# Mutating a minibinder against an ABC transporter domain-containing protein

Target, an ABC transporter domain-containing protein: MPSHPRHRAATPSIDDAAPPGEREGHGERDVGTAVRAVEPPDPADLAVDLQGIHKSFGKAHVLNGVDLQIPRGVIAGFLGPNGSGKSTTIRVLLGLLRADSGTATVLGRDAWRDAVDAHRHLAYVPGDVNLWPGLTGGECIDLLCRMRGGTREGAVAELTERFQLDPRKKSRAYSKGNRQKVALIAALASDAELLVLDEPTSGLDPLMEREFQEVVRQRRAEGVSVLLSSHILSEVEQLCDTVAIIREGSVVEQGRLEDMRHLTRVTIDVITAHDPALLDDSMDLGELQIHEMAEGFHITGQVEPAALQDMLPGLHSLHVRQLHVAPASLEELFMRHYRAEPHGEAGQAAGPGGVVGVETRAPGKPAKPDPS

Starting binder, 68 residues: SDEEELLEVILKVFNSRDADEETRDRYMKELAKALRKVPDPEVVQRILKEAGKIKGSPGRAIKFILFF

Predicted starting complex, target first:
């Protein structure tokens, strides 16, 4: 269920924390007045608006009708495997490539025609950072910031310390992680309205990844819009307000992460004393996995929330020993889009903290880990 | 003037994309010096816009071409 984010310039009051996409018309609740229910978002409410973007290189059809709407003031994840079209989409929105067809708008500006003006208001971190080997890290940051149009007072010094960068070293002496830090400091210190971050944690250790996340959250709280590309689900889950999933040159899913969690099969993990086969054979348990244990039956899987209510009397009759019910993880949703399969067999969560992707056996196999 | 020097160096750096690494590094050091002489960020952005007009289609992304 895509919502149409409310998109205001970053200048509205301190309540820039108001969630994007809380327009009165996010799907209008009353179908009887449907004319208002599906109005497209006001273009001023979007930091990025790509509609029907196609791009081919010879016979290679890399973008196949990309539709991508990024509200202002959110952290938007752009998730997909390598080769799905993420970098090409970013090049189109930066005005580095002209789309073959479709429309591309960035901060209310045509991405191709008005690219120079749009670049005054955005900062970009590429997936592979190359610096000038004879310049120090501090000199690179200074150049990047001056060419981008300015920084927030004191931000470069603060971020240099937070990211533990020695700015006096020549760039030829930097590791990949330190080159990444230079680009991140320059972008995060900027006064840009939009940050476009392509695989931004590449080369960072986990402590620096955490610092990066905290700084991005601070920028978002200040009203800055962020587009973050990644192939790492946990990064998107931990940091982003919205996600768009791209596969084979098309966005196959987009919306608020909160809404996707509430879409919303429910993970069931139950231990009963009695065999579920004792339930009425007309009940379809085929979506649940049943494992016989030495002292009972372990029932796992996902159900629609409404079906949970209908299941409770049957579960009660099996003499429940342990019950865990939780929202399905986003990992299961995303894995369905990465696999060519329809969503039939996908979508069962493993036990807590796992990804369902392993077929389970008929009852009778213990679930104990191999002790060796 | 310092503004004219900055514009000239920006165009030199852009035109050196295919030059060897030592030449590009030298021009980037010239750019750093020229930028320090023009501290007003609005003036720098005006000069970048002017450089973009001179370079036509590549100039739309001159900032990214120069640095990434």
């Amino acid at each position: 269920m895509p919502s149409h984010p409310r998109h205001r310039a970053a200048t509205p009051s301190i309540d820039d924390a108001a969630p994007p996409g809380e327009r009165e018309g996010h799907g209008e609740r009353d179908v009887g007045t449907a004319v208002r229910a599906v109005e497209p978002p006001d273009p001023a409410d979007l930091a990025v608006d790509l509609q029907g973007i196609h791009k081919s290189f010879g016979k290679a059809h890399v973008l196949n009708g990309v539709d991508l709407q990024i509200p202002r003031g959110v952290i938007a994840g752009f998730l997909g495997p390598n080769g799905s079209g993420k970098s090409t989409t970013i090049r189109v929105l930066l005005g580095l490539l002209r789309a073959d067809s479709g429309t591309a708008t960035v901060l209310g500006r045509d991405a191709w025609r008005d690219a120079v003006d749009a670049h005054r208001h955005l900062a970009y971190v590429p997936g592979d950072v190359n610096l000038w080997p004879g310049l120090t890290g501090g000199e690179c940051i200074d150049l990047l910031c001056r060419m981008r149009g300015g920084t927030r007072e004191g931000a470069v010094a603060e971020l240099t310390e937070r990211f533990q960068l020695d700015p006096r070293k020549k760039s030829r002496a930097y590791s990949k992680g330190n080159r990444q830090k230079v680009a991140l400091i320059a972008a995060l210190a900027s006064d840009a309205e939009l940050l476009v971050l392509d695989e931004p944690t590449s080369g960072l250790d986990p402590l620096m990844e955490r610092e990066f996340q905290e700084v991005v959250r601070q920028r978002r709280a200040e009203g800055v819009s962020v587009l973050l590309s990644s192939h790492i689900l946990s990064e998107v889950e931990q940091l982003c307000d919205t996600v768009a999933i791209i596969r084979e040159g098309s966005v196959v899913e987009q919306g608020r992460l909160e809404d996707m969690r509430h879409l919303t099969r429910v993970t069931i993990d139950v231990i009963t004393a009695h065999d579920p086969a004792l339930l009425d054979d007309s009940m379809d348990l085929g979506e649940l996995q049943i494992h016989e244990m030495a002292e009972g039956f372990h029932i796992t899987g996902q159900v629609e929330p409404a079906a949970l209510q209908d299941m409770l009397p049957g579960l009660h009759s099996l003499h429940v020993r342990q019950l865990h019910v939780a929202p399905a993880s986003l990992e299961e949703l995303f894995m369905r889009h990465y696999r060519a399969e329809p969503h039939g067999e996908a979508g069962q969560a493993a036990g807590p903290g796992g990804v369902v992707g392993v077929e389970t056996r008929a009852p009778g196999k213990p679930a104990k880990p191999d002790p060796s | 003037s310092d503004e004219e020097e900055l514009l000239e160096v920006i165009l030199k750096v852009f035109n050196s994309r295919d030059a060897d690494e030592e030449t590009r590094d030298r021009y980037m050091k010239e750019l750093a010096k020229a930028l320090r002489k023009v501290p007003d960020p609005e003036v720098v952005q005006r000069i970048l816009k002017e450089a973009g007009k001179i370079k036509g289609s590549p100039g739309r992304a001159i900032k990214f071409i120069l640095f990434f």

The target site combined hydrophobic residues, including Trp132, Leu143, Leu144 and Met147, with the charged Asp117 and Arg120 and several exposed backbone groups. All structures and outcomes below were computed, with none measured by experiment.

## Trial 1: Met28Ala

Met28, in the binder's second helix, lay against the target's Trp132 and Leu143. Compared with the starting design, the predicted outcome of Met28Ala was a large gain, and this variant became the current lead.

Ala28 still touched Trp132, although both it and binder Leu35 lost contact with target Leu143. Methionine may have been too bulky for the helix to settle comfortably.

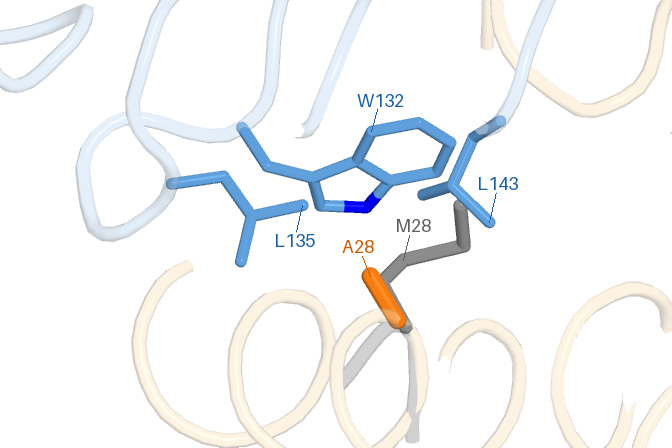
Met28Ala beside target Trp132, Leu135 and Leu143, with the old side chain gray, the new one orange and target residues blue. The close-ups each come from a single predicted structure, whose polar contacts are dashed; the description keeps to bonds found in a majority of the models.

## Trial 2: Gln45Phe

Gln45, in the binder's third helix, touched target Arg120 and hydrogen-bonded to the backbone of target Met147. Predicted binding after Gln45Phe was much weaker than for the current lead.

Phe45 only grazed Met147, and the binder shifted. A rigid ring unable to form the amide's hydrogen bonds probably suited this polar spot poorly.

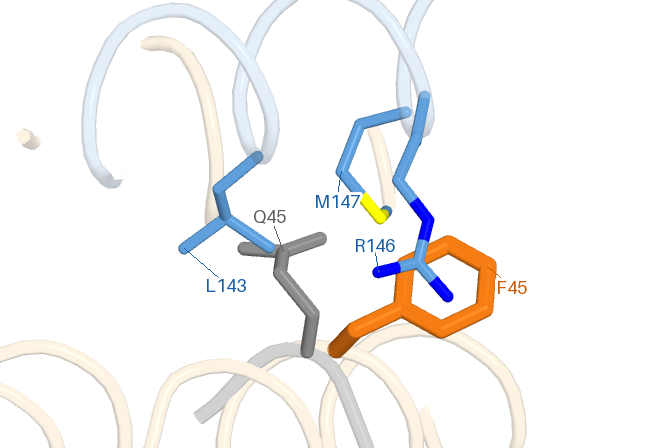
Gln45Phe near target Leu143, Arg146 and Met147, with the old binder laid onto the new pose.

## Trial 3: Arg60His/Lys63Leu

Arg60, in the binder's fourth helix, rested against target Trp112 and hydrogen-bonded to its backbone. Lys63, in the following loop, touched target His119. Arg60His/Lys63Leu was predicted to make a far poorer binder than the current lead.

His60 had no lasting contact, Leu63 met target Leu96, and the pose changed. Losing arginine's reach may have mattered, but this trial could not separate the two mutations.

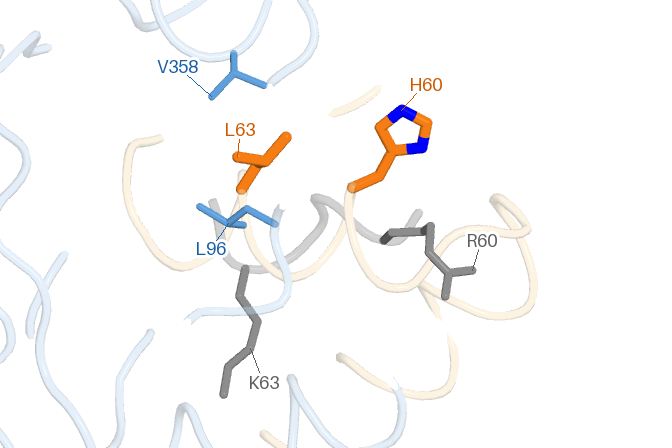
Arg60His/Lys63Leu with target Leu96 and Val358, the old binder superposed on the new pose.

## Trial 4: Phe67Ala

Phe67, in the binder's terminal loop, sat among the target's Tyr124, Pro126, Leu144 and Ala183. Phe67Ala loosened the modelled grip relative to the current lead.

Ala67 made no consistent contact, while binder Phe68 picked up target Pro126, Leu131 and Leu144. This hydrophobic patch apparently favored a large side chain, and the neighboring ring seemed an incomplete substitute.

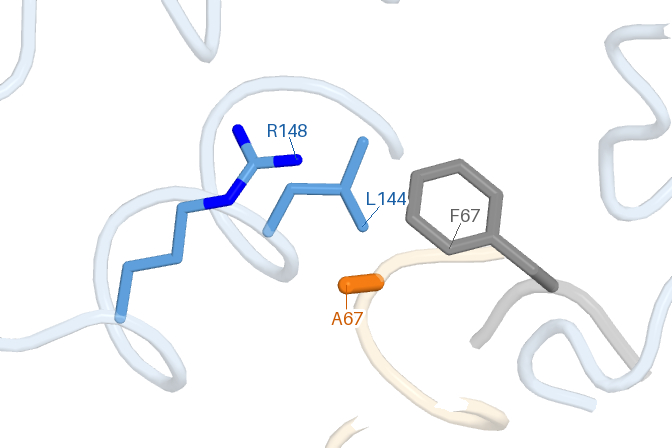
Phe67Ala with target Leu144 and Arg148, the old binder laid onto the new pose.

## Trial 5: Ala32Val

Ala32, in the binder's second helix, touched target Leu143. Against the current lead, the computed outcome of Ala32Val was a large loss.

Val32 still touched Leu143, but the binder moved. There may have been too little room for two more methyl groups, and beta-branched valine also favors helices less than alanine does.

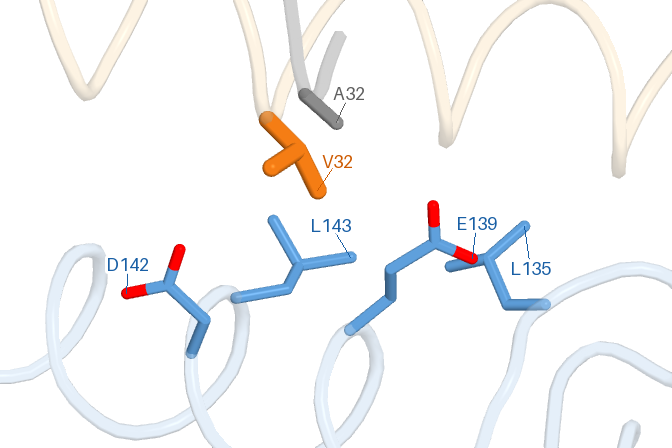
Ala32Val among target Leu135, Glu139, Asp142 and Leu143.

## Trial 6: Leu66Thr

Leu66, in the binder's terminal loop, nestled against target Trp132, Leu143 and Leu144. Binding after Leu66Thr was predicted to be weaker than for the current lead.

Thr66 touched target Tyr124 instead, and binder Ile62 gained contact with target Val116. Shorter and more polar, threonine probably could not cover the hydrophobic surface that leucine had buried.

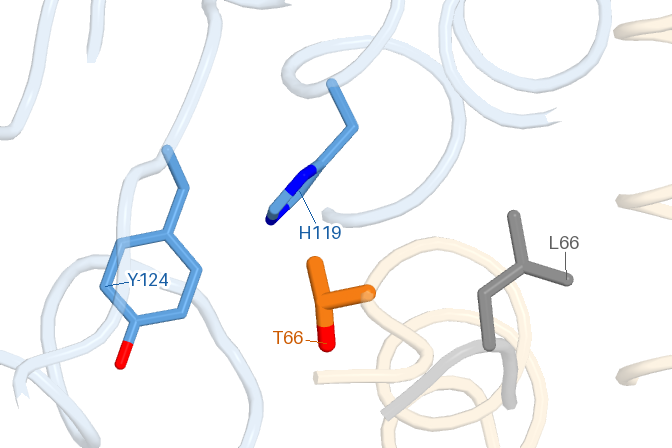
Leu66Thr with target His119 and Tyr124, the old binder superposed on the new pose.

## Trial 7: Gln45Asn/Lys63Leu

Binder Gln45 contacted the target's Arg120 and Met147 backbone, while binder Lys63 lay against target His119. Gln45Asn/Lys63Leu gave a poorer predicted binder than the current lead.

Asn45 hydrogen-bonded to the backbone of target Val116, Leu63 touched target Gly95, Leu96 and His119, and binder Arg36 reached target Arg146. These new contacts did not explain the loss, and neither mutation could be blamed alone.

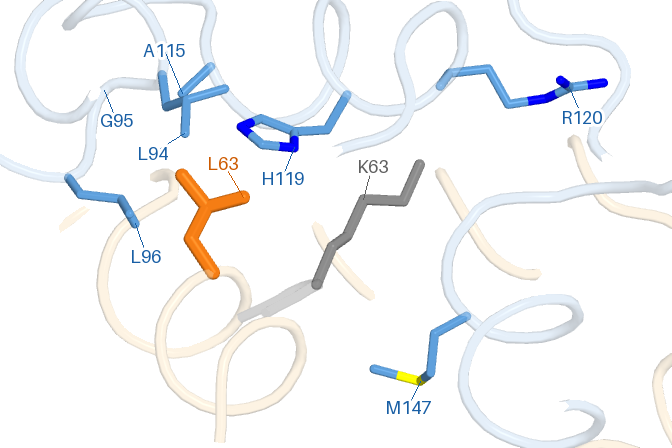
Lys63Leu with nearby target residues including Gly95, Leu96 and His119.

## Trial 8: Arg60Ile

Binder Arg60 held target Trp112 through both packing and a backbone hydrogen bond. With Arg60Ile, the computed grip was looser than the current lead's.

Ile60 found no stable partner, although binder Pro58 now touched Trp112. Like histidine earlier, isoleucine failed to keep the interaction, suggesting that this position needed a long hydrogen-bond donor.

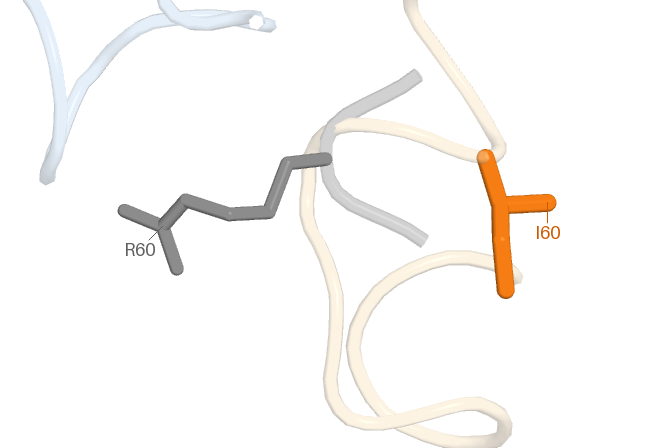
Arg60Ile, with the old binder laid onto the new pose and no target residue close enough to draw.

## Trial 9: Asp25Leu/Leu66Ala

Asp25, in the binder's second helix, lay along target Trp132, Pro133 and Gly134, hydrogen-bonding to the Gly134 backbone. Binder Leu66 touched target Trp132, Leu143 and Leu144. The predicted result of Asp25Leu/Leu66Ala was a large loss against the current lead.

The variant could not be placed reliably on the target, so its contacts were unknown. Removing a polar anchor and a hydrophobic one together plausibly cost too much, though their shares remained unresolved.

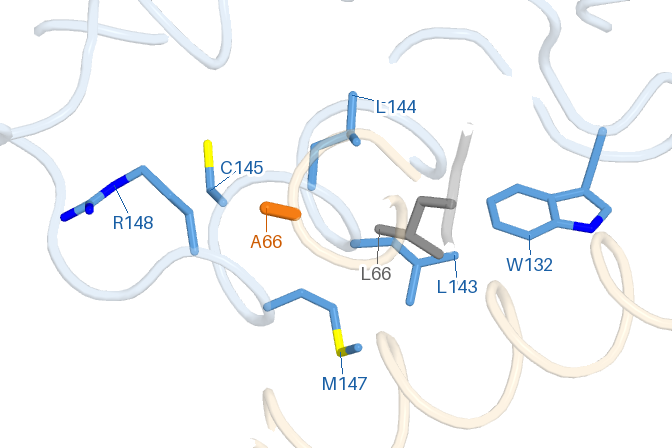
Leu66Ala laid onto the earlier design's pose, near target residues including Trp132, Leu143 and Leu144.

## Trial 10: Arg24Glu

Arg24, in the binder's second helix, only brushed target Trp132. Modelled binding after Arg24Glu was weaker than for the current lead.

Glu24 made similarly faint contact, but the pose moved. Contacts alone gave no explanation, although another negative charge near binder Glu21 and Asp25 may have been unfavorable.

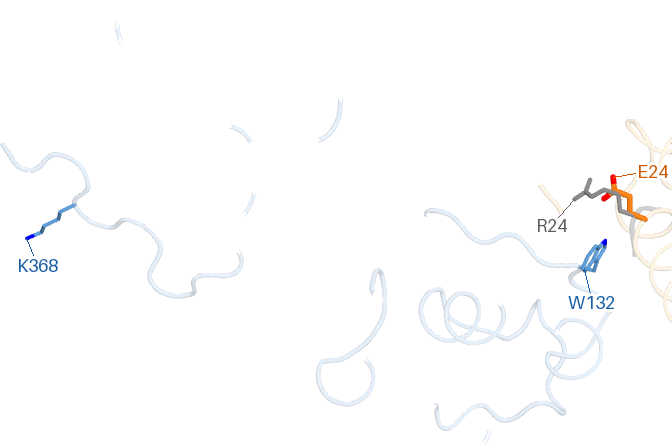
Arg24Glu with target Trp132 and Lys368.

## Trial 11: Glu21Asp/Glu42Asp

Glu21, in the binder's second helix, touched target Pro133, and Glu42, in the third, formed a salt bridge with target Arg120. Glu21Asp/Glu42Asp was predicted to bind better than the current lead and replaced it, carrying Met28Ala forward.

Asp21 stayed against Pro133, whereas Asp42 lost the salt bridge and scarcely reached Arg120. Binder Gln45 switched its hydrogen bond from the backbone of target Met147 to that of Val116. Binder Lys49 and Ile62 gained contacts with target Asp117 and Val116, respectively. The shorter acids may have allowed a better fit nearby, but neither was tested alone.

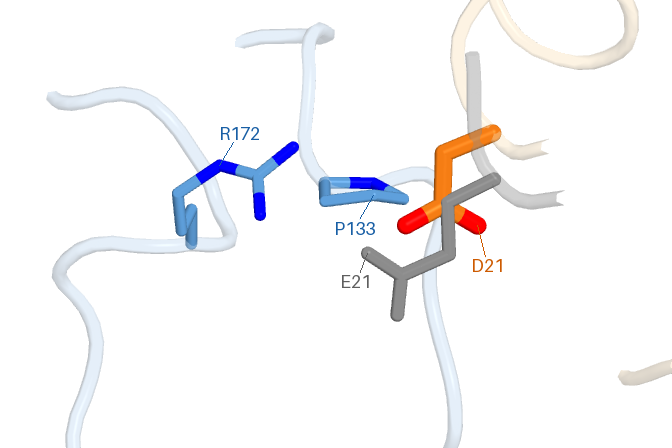
Glu21Asp with target Pro133 and Arg172.

## Trial 12: Gln45Asn

Binder Gln45 now hydrogen-bonded to the target's Val116 backbone and touched its Arg120. Gln45Asn loosened the predicted grip relative to the new current lead.

Asn45 touched both residues and hydrogen-bonded to target Asp117. However, the binder shifted: its Ala32 left target Leu143, its Phe64 left target His119, and its Lys63 lost a hydrogen bond to the target's Arg148 backbone. Accommodating the shorter amide probably came at the expense of contacts elsewhere.

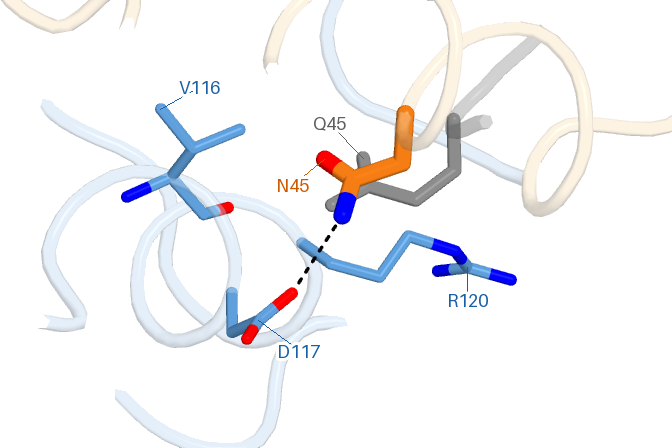
Gln45Asn beside target Val116, Asp117 and Arg120.

## Trial 13: Ile54Glu/Phe68Tyr

Neither Ile54, in the binder's third helix, nor its terminal Phe68 touched the target consistently. Ile54Glu/Phe68Tyr yielded a far poorer predicted binder than the current lead.

Neither replacement made lasting contact, yet the pose changed. Despite some new contacts elsewhere, binder Ala32 left target Leu143, and binder Arg60 lost both its hydrogen bond to target Trp112 and its contact with target Ala115. Disturbed packing within the binder was one possible cause, but the responsible mutation was unclear.

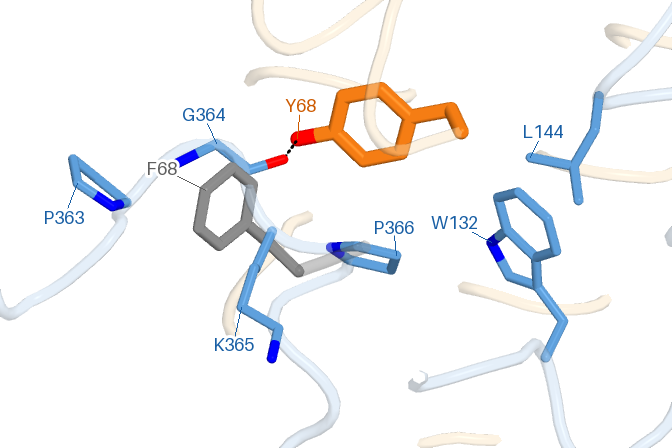
Phe68Tyr near target residues including Trp132 and Leu144, with the old binder laid onto the new pose.

## Trial 14: Gln45Phe

Gln45Phe was tried again, this time with binder Gln45 engaging the target's Val116 backbone and Arg120. Predicted binding was much weaker than for the current lead.

No reliable placement emerged. Phenylalanine had now fared badly in two backgrounds, supporting the inference that this position needed a flexible, polar side chain.

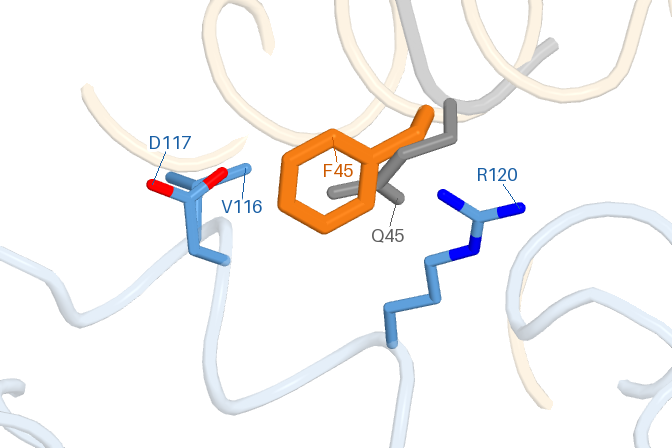
Gln45Phe laid onto the earlier design's pose, with target Val116, Asp117 and Arg120.

## The final design: Glu21Asp/Met28Ala/Glu42Asp

The best design came from trial 11. Its interface was modelled with confidence, and it was predicted to bind far better than the start.

Final binder: SDEEELLEVILKVFNSRDADDETRDRYAKELAKALRKVPDPDVVQRILKEAGKIKGSPGRAIKFILFF

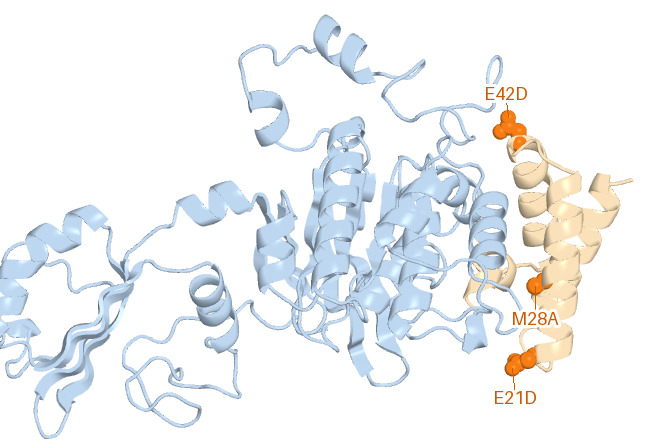
The final complex, with the target pale blue, the binder pale orange and the side chains changed by Glu21Asp/Met28Ala/Glu42Asp as orange spheres.

## What this target wanted from a binder

The predictions favored small side chains at binder positions 28 and 32, facing target Trp132, Leu135 and Leu143, and large hydrophobic ones at 66 and 67, around target Leu144. Binder Leu31, Leu35, Leu48 and Ile65 covered target Met147, though none was mutated.

Among polar contacts, the predictions favored glutamine at binder position 45 and arginine at 60, both reaching the target backbone. Binder Asp25 did likewise but was never changed alone. Arginine was preferred to glutamate at 24, and aspartates at 21 and 42 were favored as a pair, even at the cost of a salt bridge.

The changes to avoid, by these predictions, were extra bulk at 28 or 32, a ring or shorter amide at 45, smaller side chains at 60, 66 or 67, and the pair Ile54Glu/Phe68Tyr.